# Editing a Helical Minibinder Against Ferredoxin

A phenylalanine on a surface loop marked the binding site on the target, ferredoxin, a small iron–sulfur protein that carries electrons. Near it lay a cysteine-rich loop and the tyrosine that ends the target's chain.

Target sequence: MPTYQVTLKTPDGDHTFPCADDQYIIDEAEERGFEMPYSCRAGACSACTVRLVSGTVDQSDQSFLDDEQLTDGFVLLCVAYPTSDCVLETHKEDDLY

Starting minibinder, 77 residues: SERAMRRAKLEKKLRMHEKELRLLRELIDEARRELARIPAGSPRARETEEDLARYLVDFARAERKRDEVIRELEALQ

The two are predicted to dock like this:
């Protein structure tokens, strides 16, 4: 099982941790005590929105973001797996609107 | 114009909240159907009830945000 280094850049500081490619990034962050915004946890809303700065993720289960938002680098963290080492800026829901 | 750009931005927000409400409605309906099929109190039923509770809270939040946008659009006319 590939494991990647994930960095979450949050308003309160940066957190870097290993995350397997079959674990949602938000679940791994919570296990380590880092609280991230969420609401539905099903990829249907914008509460967990982050921006991908570098690397890649698989968020094939997301259903809220449109193609333009995906191209702009937006990610729904609650349904995102890492597929490489990656850096994400968190707390970006307001940037969608 | 500045007013036209603000109106377009609000209309986009409205469409996004309406999409969120539609998607959450589908999740809520699916969770309710699942609960009707499985034994009350089972681990799967408890998990589904927790999901449903989150969806209902999120639905109410999305309704409030949609209504706020509608009020802003009305004020802009």
């Amino acid at each position: 099982m590939p494991t990647y280094q994930v960095t979450l850049k949050t308003p309160d500081g940066d957190h870097t941790f290993p995350c397997a490619d079959d674990q949602y990034i938000i679940d791994e962050a919570e296990e380590r005590g880092f609280e991230m915004p969420y609401s539905c946890r099903a990829g249907a809303c914008s509460a967990c929105t982050v921006r991908l700065v570098s690397g890649t993720v698989d968020q094939s289960d997301q259903s809220f973001l449109d193609d333009e938002q995906l191209t702009d680098g937006f990610v729904l963290l609650c349904v995102a797996y890492p597929t490489s080492d990656c850096v994400l800026e968190t707390h970006k829901e307001d940037d969608l609107y | 114009s500045e007013r036209a750009m603000r109106r377009a931005k609000l209309e986009k927000k409205l469409r996004m909240h309406e999409k969120e409400l539609r998607l959450l409605r589908e999740l809520i309906d699916e969770a309710r159907r699942e609960l009707a099929r499985i034994p009350a109190g089972s681990p799967r039923a408890r998990e589904t009830e927790e999901d449903l509770a989150r969806y209902l809270v999120d639905f109410a939040r999305a309704e409030r945000k949609r209504d706020e946008v509608i009020r802003e659009l009305e004020a802009l006319q």

Nothing here was measured: every structure and outcome came from a computational prediction.

The binder's first helix lay against target F64 and Y97, while its second met the cysteine-rich loop around target S39. Each round edited the baseline, meaning the best design so far, and edits were carried forward only if they improved on it.

## The second helix and the target's tail

Round 1 combined D58L and K65Y on the second helix. If I had to sum up the prediction in a word, it would be "worse." Binder D58 had hydrogen-bonded to target S39 and rested against C45, while binder K65 only grazed target E93. The edited binder could not be placed reliably. Leucine's side chain cannot hydrogen-bond, a plausible cost, though the tyrosine may have contributed.

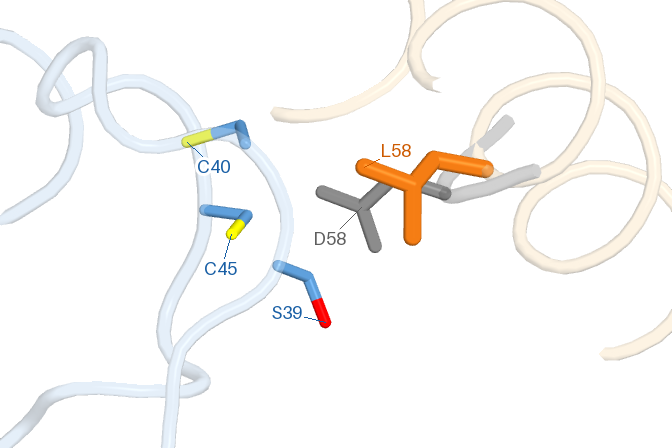
D58L beside target S39, C40 and C45, with the old side chain in gray, the new one in orange and the target's residues in blue. Here and below, any dashes link polar atoms that lie close in one sampled model; some don't hold up in repeat predictions, and the text doesn't count them.

Round 2, K13M and T48I in the binder: predicted to strengthen binding. On the first helix, M13 leaned on target Y97 as lysine had, and an uncharged, flexible side chain may have suited that ring better. Position 48, on the second helix, had no lasting target contact before or after. Neither edit could be credited alone, and both entered the baseline.

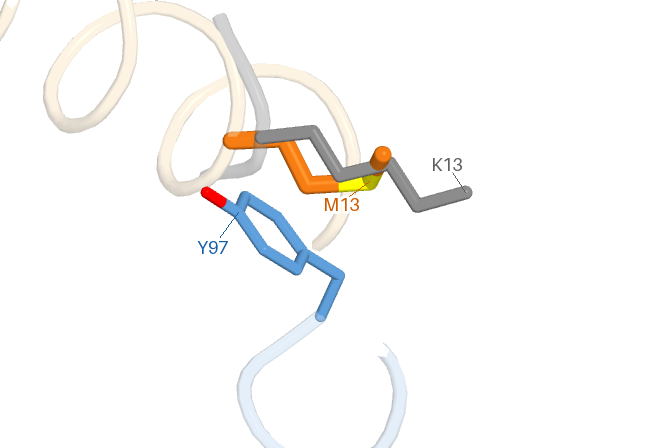
K13M beside target Y97.

With M13K and R54I in round 3, affinity was expected to fall sharply. The restored lysine still touched target Y97. Binder R54, on the second helix, had stretched along target Y38, S39 and R41, whereas isoleucine merely brushed S39 and C40. Binder D58 also lost contact with target C45. A short, branched side chain probably could not cover this loop, although the reversal at position 13 clouded the comparison.

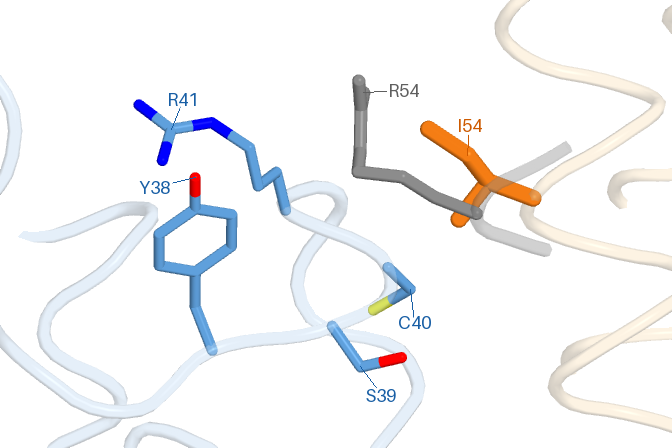
R54I with target Y38, S39, C40 and R41.

## The first helix and the phenylalanine loop

Round 4 tried R25Q, and the prediction, in a word, was neutral. Neither arginine nor glutamine at this first-helix position kept hold of the target, which fitted the lack of effect. The baseline retained R25.

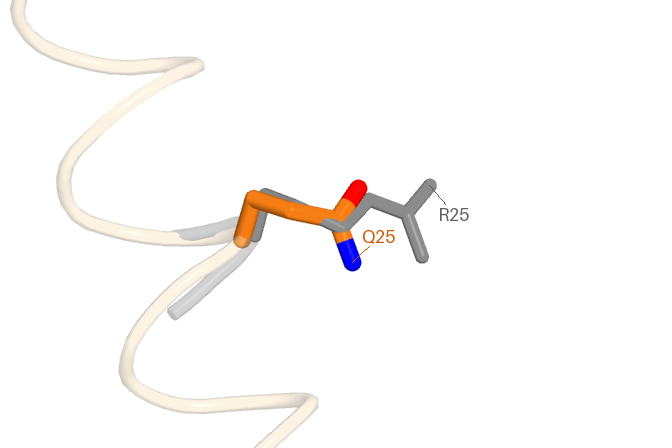
R25Q, with no target residue near enough to draw.

Round 5, K19L in the binder: modelled as weakening binding. K19 had both pressed against target F64 and hydrogen-bonded to its backbone. Leucine preserved only the packing. Lysine offers a hydrocarbon stem with a hydrogen-bond donor at its tip, and this site appeared to use both.

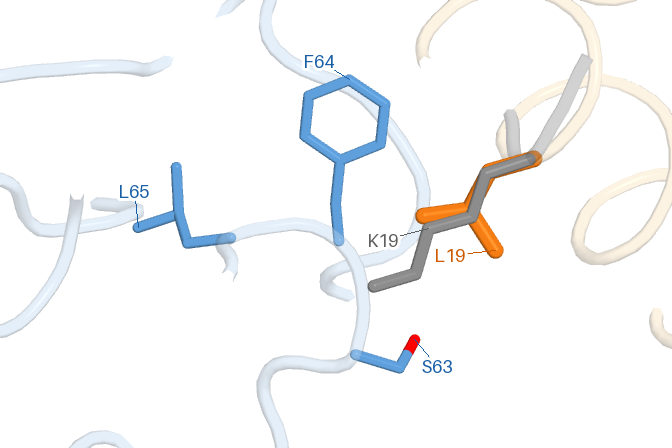
K19L near target S63, F64 and L65.

Under round 6's edits, M13K and K19R, predicted affinity decreased. Position 13 stayed against target Y97. R19 hydrogen-bonded to the backbones of target S63 and F64 but no longer packed against F64, and binder R61 lost its salt bridge to target E93. The new hydrogen bonding may not have repaid those losses, or M13K may have been responsible.

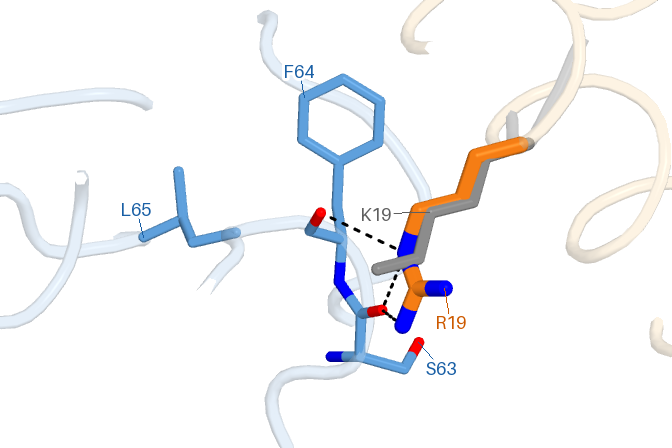
K19R near target S63, F64 and L65.

Round 7 paired L23I with R61K, and I would sum up the prediction as much worse. Binder L23 had nestled against target A44, S63 and F64, and R61, on the second helix, had paired with target E93. No dependable binding arrangement emerged afterward. Both edits looked conservative, but isoleucine branches closer to the backbone than leucine, and lysine lacks arginine's broad charged head. Either difference could have mattered.

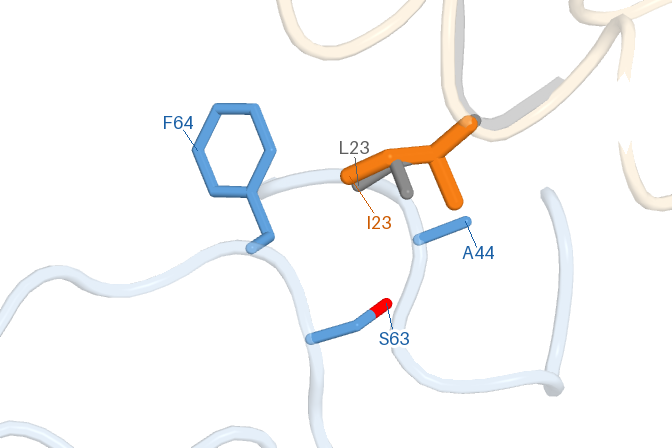
L23I among target A44, S63 and F64.

Round 8, M13L and L23I in the binder: predicted to weaken binding greatly. The binder's placement was uncertain, so the fate of its contacts with target Y97 and the F64 patch could not be read. Two large setbacks sharing L23I suggested that leucine's shape mattered at position 23, but neither isolated that edit.

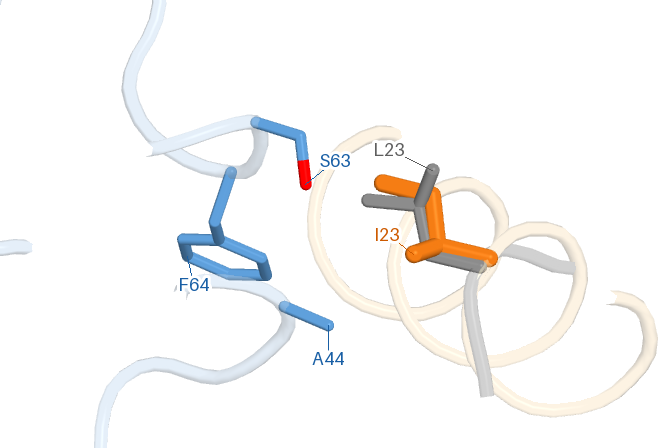
L23I alongside target A44, S63 and F64.

Given M16F and L27A in round 9, affinity was expected to drop steeply. On the first helix, M16 had fitted against target F64, L96 and Y97, and L27 had touched target A42. The variant had no trustworthy docked position. A rigid ring may have crowded a space that methionine could bend into, or alanine may have left a gap.

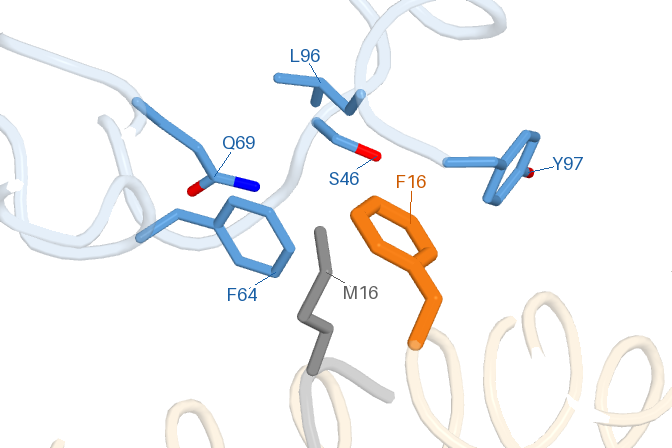
M16F with target S46, F64, Q69, L96 and Y97.

Round 10 introduced M16Y and E20W, for which the computed verdict was far worse. Binder E20 had lain against target C45 and F64, a helical turn from M16. With both replaced, the model could not settle on a complex. The large aromatic side chains may have been too bulky for the space around target F64, though no new contacts were available to confirm this.

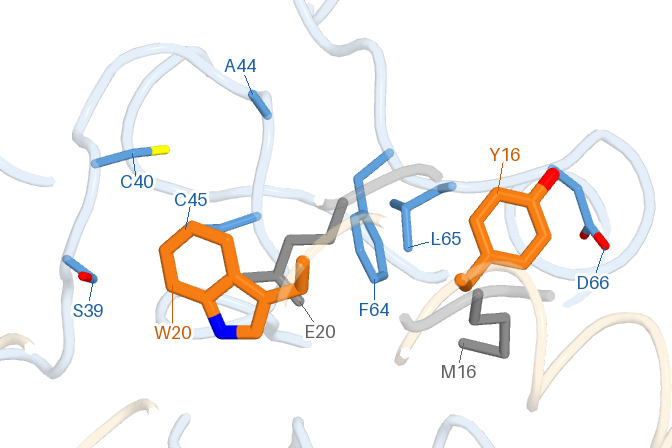
E20W and M16Y with nearby target residues, including C45 and F64.

## Polar contacts and the cysteine-rich loop

Round 11, K12R and Y55V in the binder: expected to weaken binding severely. K12, on the first helix, had formed a salt bridge with target E68, and Y55, on the second, had covered target C40 and A42. The new complex was too uncertain to interpret. Arginine kept the charge while valine gave up a broad ring, making Y55V the likelier, though unproven, cause.

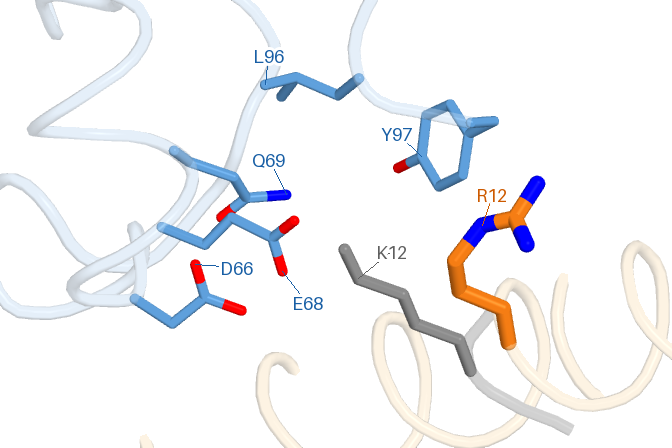
K12R with target D66, E68, Q69, L96 and Y97.

With R54M alone in round 12, predicted affinity fell a long way. Methionine only skimmed target S39, C40 and R41, and arginine's contact with target Y38 disappeared. The loss spread: binder Y55 parted from target A42, and binder D58 from target C45. R54 therefore seemed to help seat its neighbours on the loop.

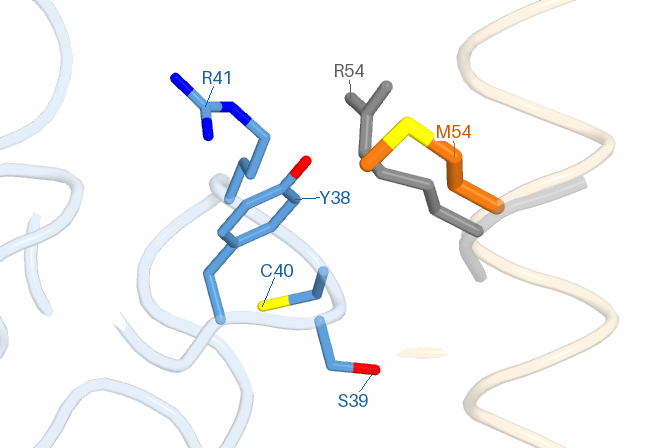
R54M beside target Y38, S39, C40 and R41.

Round 13 tested K19M, and my summary of the prediction would be much worse. Like leucine, methionine could not replace lysine's hydrogen bond to the backbone of target F64, and this time no convincing pose was found. Both results argued for a donor here, but the contacts did not explain why methionine fared worse than leucine.

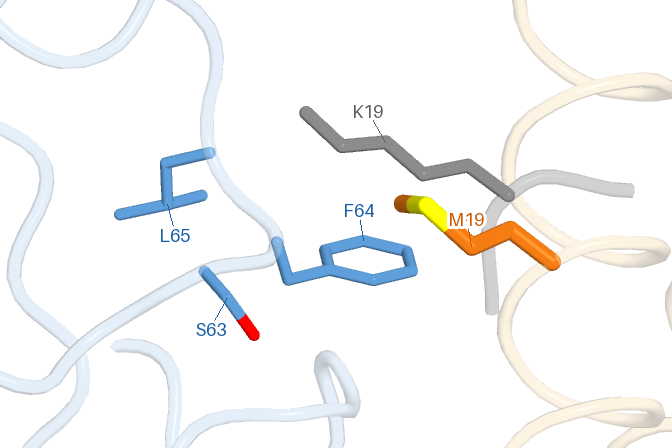
K19M near target S63, F64 and L65.

Round 14, D58E in the binder: predicted to strengthen binding greatly. Like aspartate, glutamate hydrogen-bonded to target S39 and sat against S39 and C45, so the contacts alone did not account for the gain. Its extra methylene may have let the same acidic group reach the serine with less strain. E58 joined M13 and I48 in the baseline.

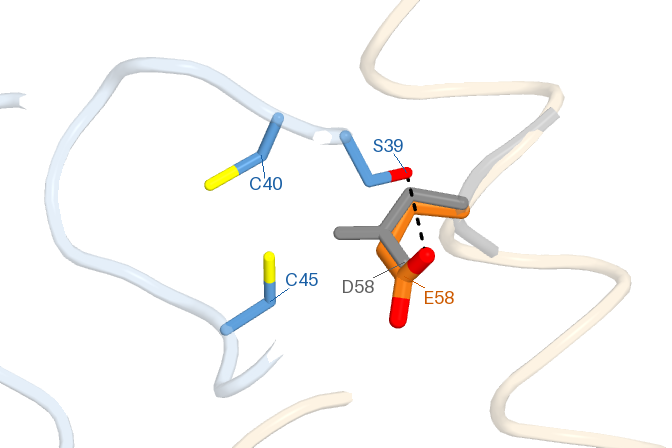
D58E beside target S39, C40 and C45.

When round 15 combined R54M and R61K, affinity was expected to decrease sharply. M54 kept contact with target R41 but let go of Y38 and S39. K61 made only glancing contact with target S39, and the salt bridge to target E93 was gone. Positive charge alone apparently did not preserve that pairing, although R54M, already costly by itself, could have explained the decline.

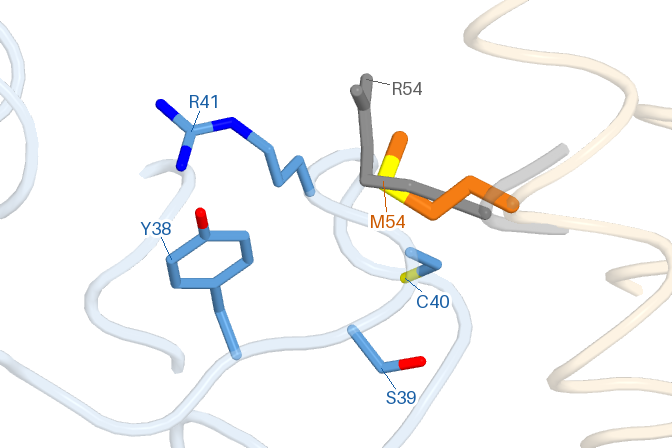
R54M with target Y38, S39, C40 and R41.

Round 16 brought R25Q together with E58M. In brief, the prediction was far worse. M58 lay against target S39, C40 and C45 but lacked the hydrogen bond to S39. Binder R54 gained a hydrogen bond to that serine's backbone while leaving target R41, binder Y55 left target A42, and binder R61 lost its salt bridge. Since R25Q had been neutral on the earlier baseline, losing the acid at position 58 was the probable cause.

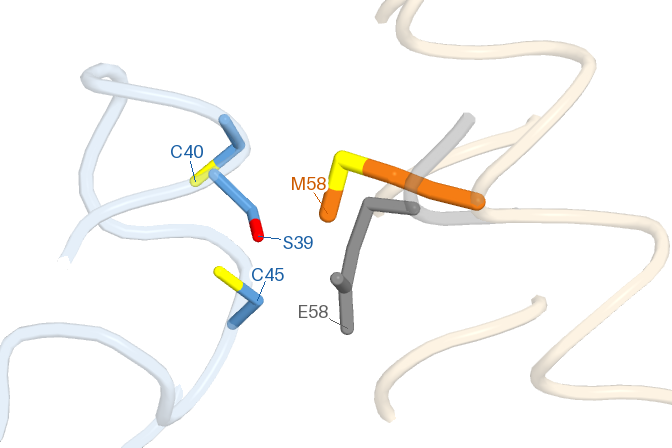
E58M beside target S39, C40 and C45.

## The interface as a whole

The best design came from round 14. It carried K13M, T48I and D58E, and its confidently modelled complex was predicted to be far better than the starting one.

Final sequence: SERAMRRAKLEKMLRMHEKELRLLRELIDEARRELARIPAGSPRAREIEEDLARYLVEFARAERKRDEVIRELEALQ

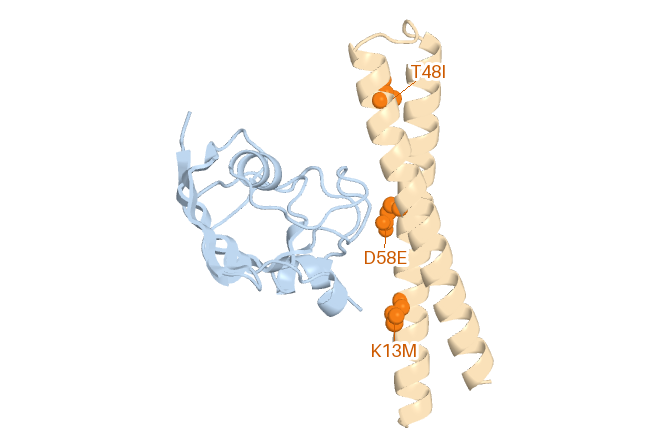
The whole final complex, with the target in pale blue, the binder in pale orange and the side chains that differ from the start as orange spheres.

At the target's cysteine-rich loop, the predictions favored an acid at binder position 58 to hydrogen-bond with target S39, with glutamate well ahead of aspartate. They also favored arginine at 54, spanning target Y38, S39 and R41. At the phenylalanine loop, they preferred lysine at binder position 19, which supplied both packing and a backbone hydrogen bond.

Other preferences rested on paired edits and were less certain. These were methionine at binder positions 13 and 16 against the target's tail, E20 and L23 beside target F64, and Y55 over target C40 and A42. Binder K12 and R61 added salt bridges to target E68 and E93, respectively.

The predictions disfavored aromatic bulk at binder positions 16 and 20 and early-branching side chains at 23 and 55, again only in paired edits. Their clearest warning was against trading the charged residues at 19, 54 and 58 for hydrophobic ones, even where the replacement still touched the target.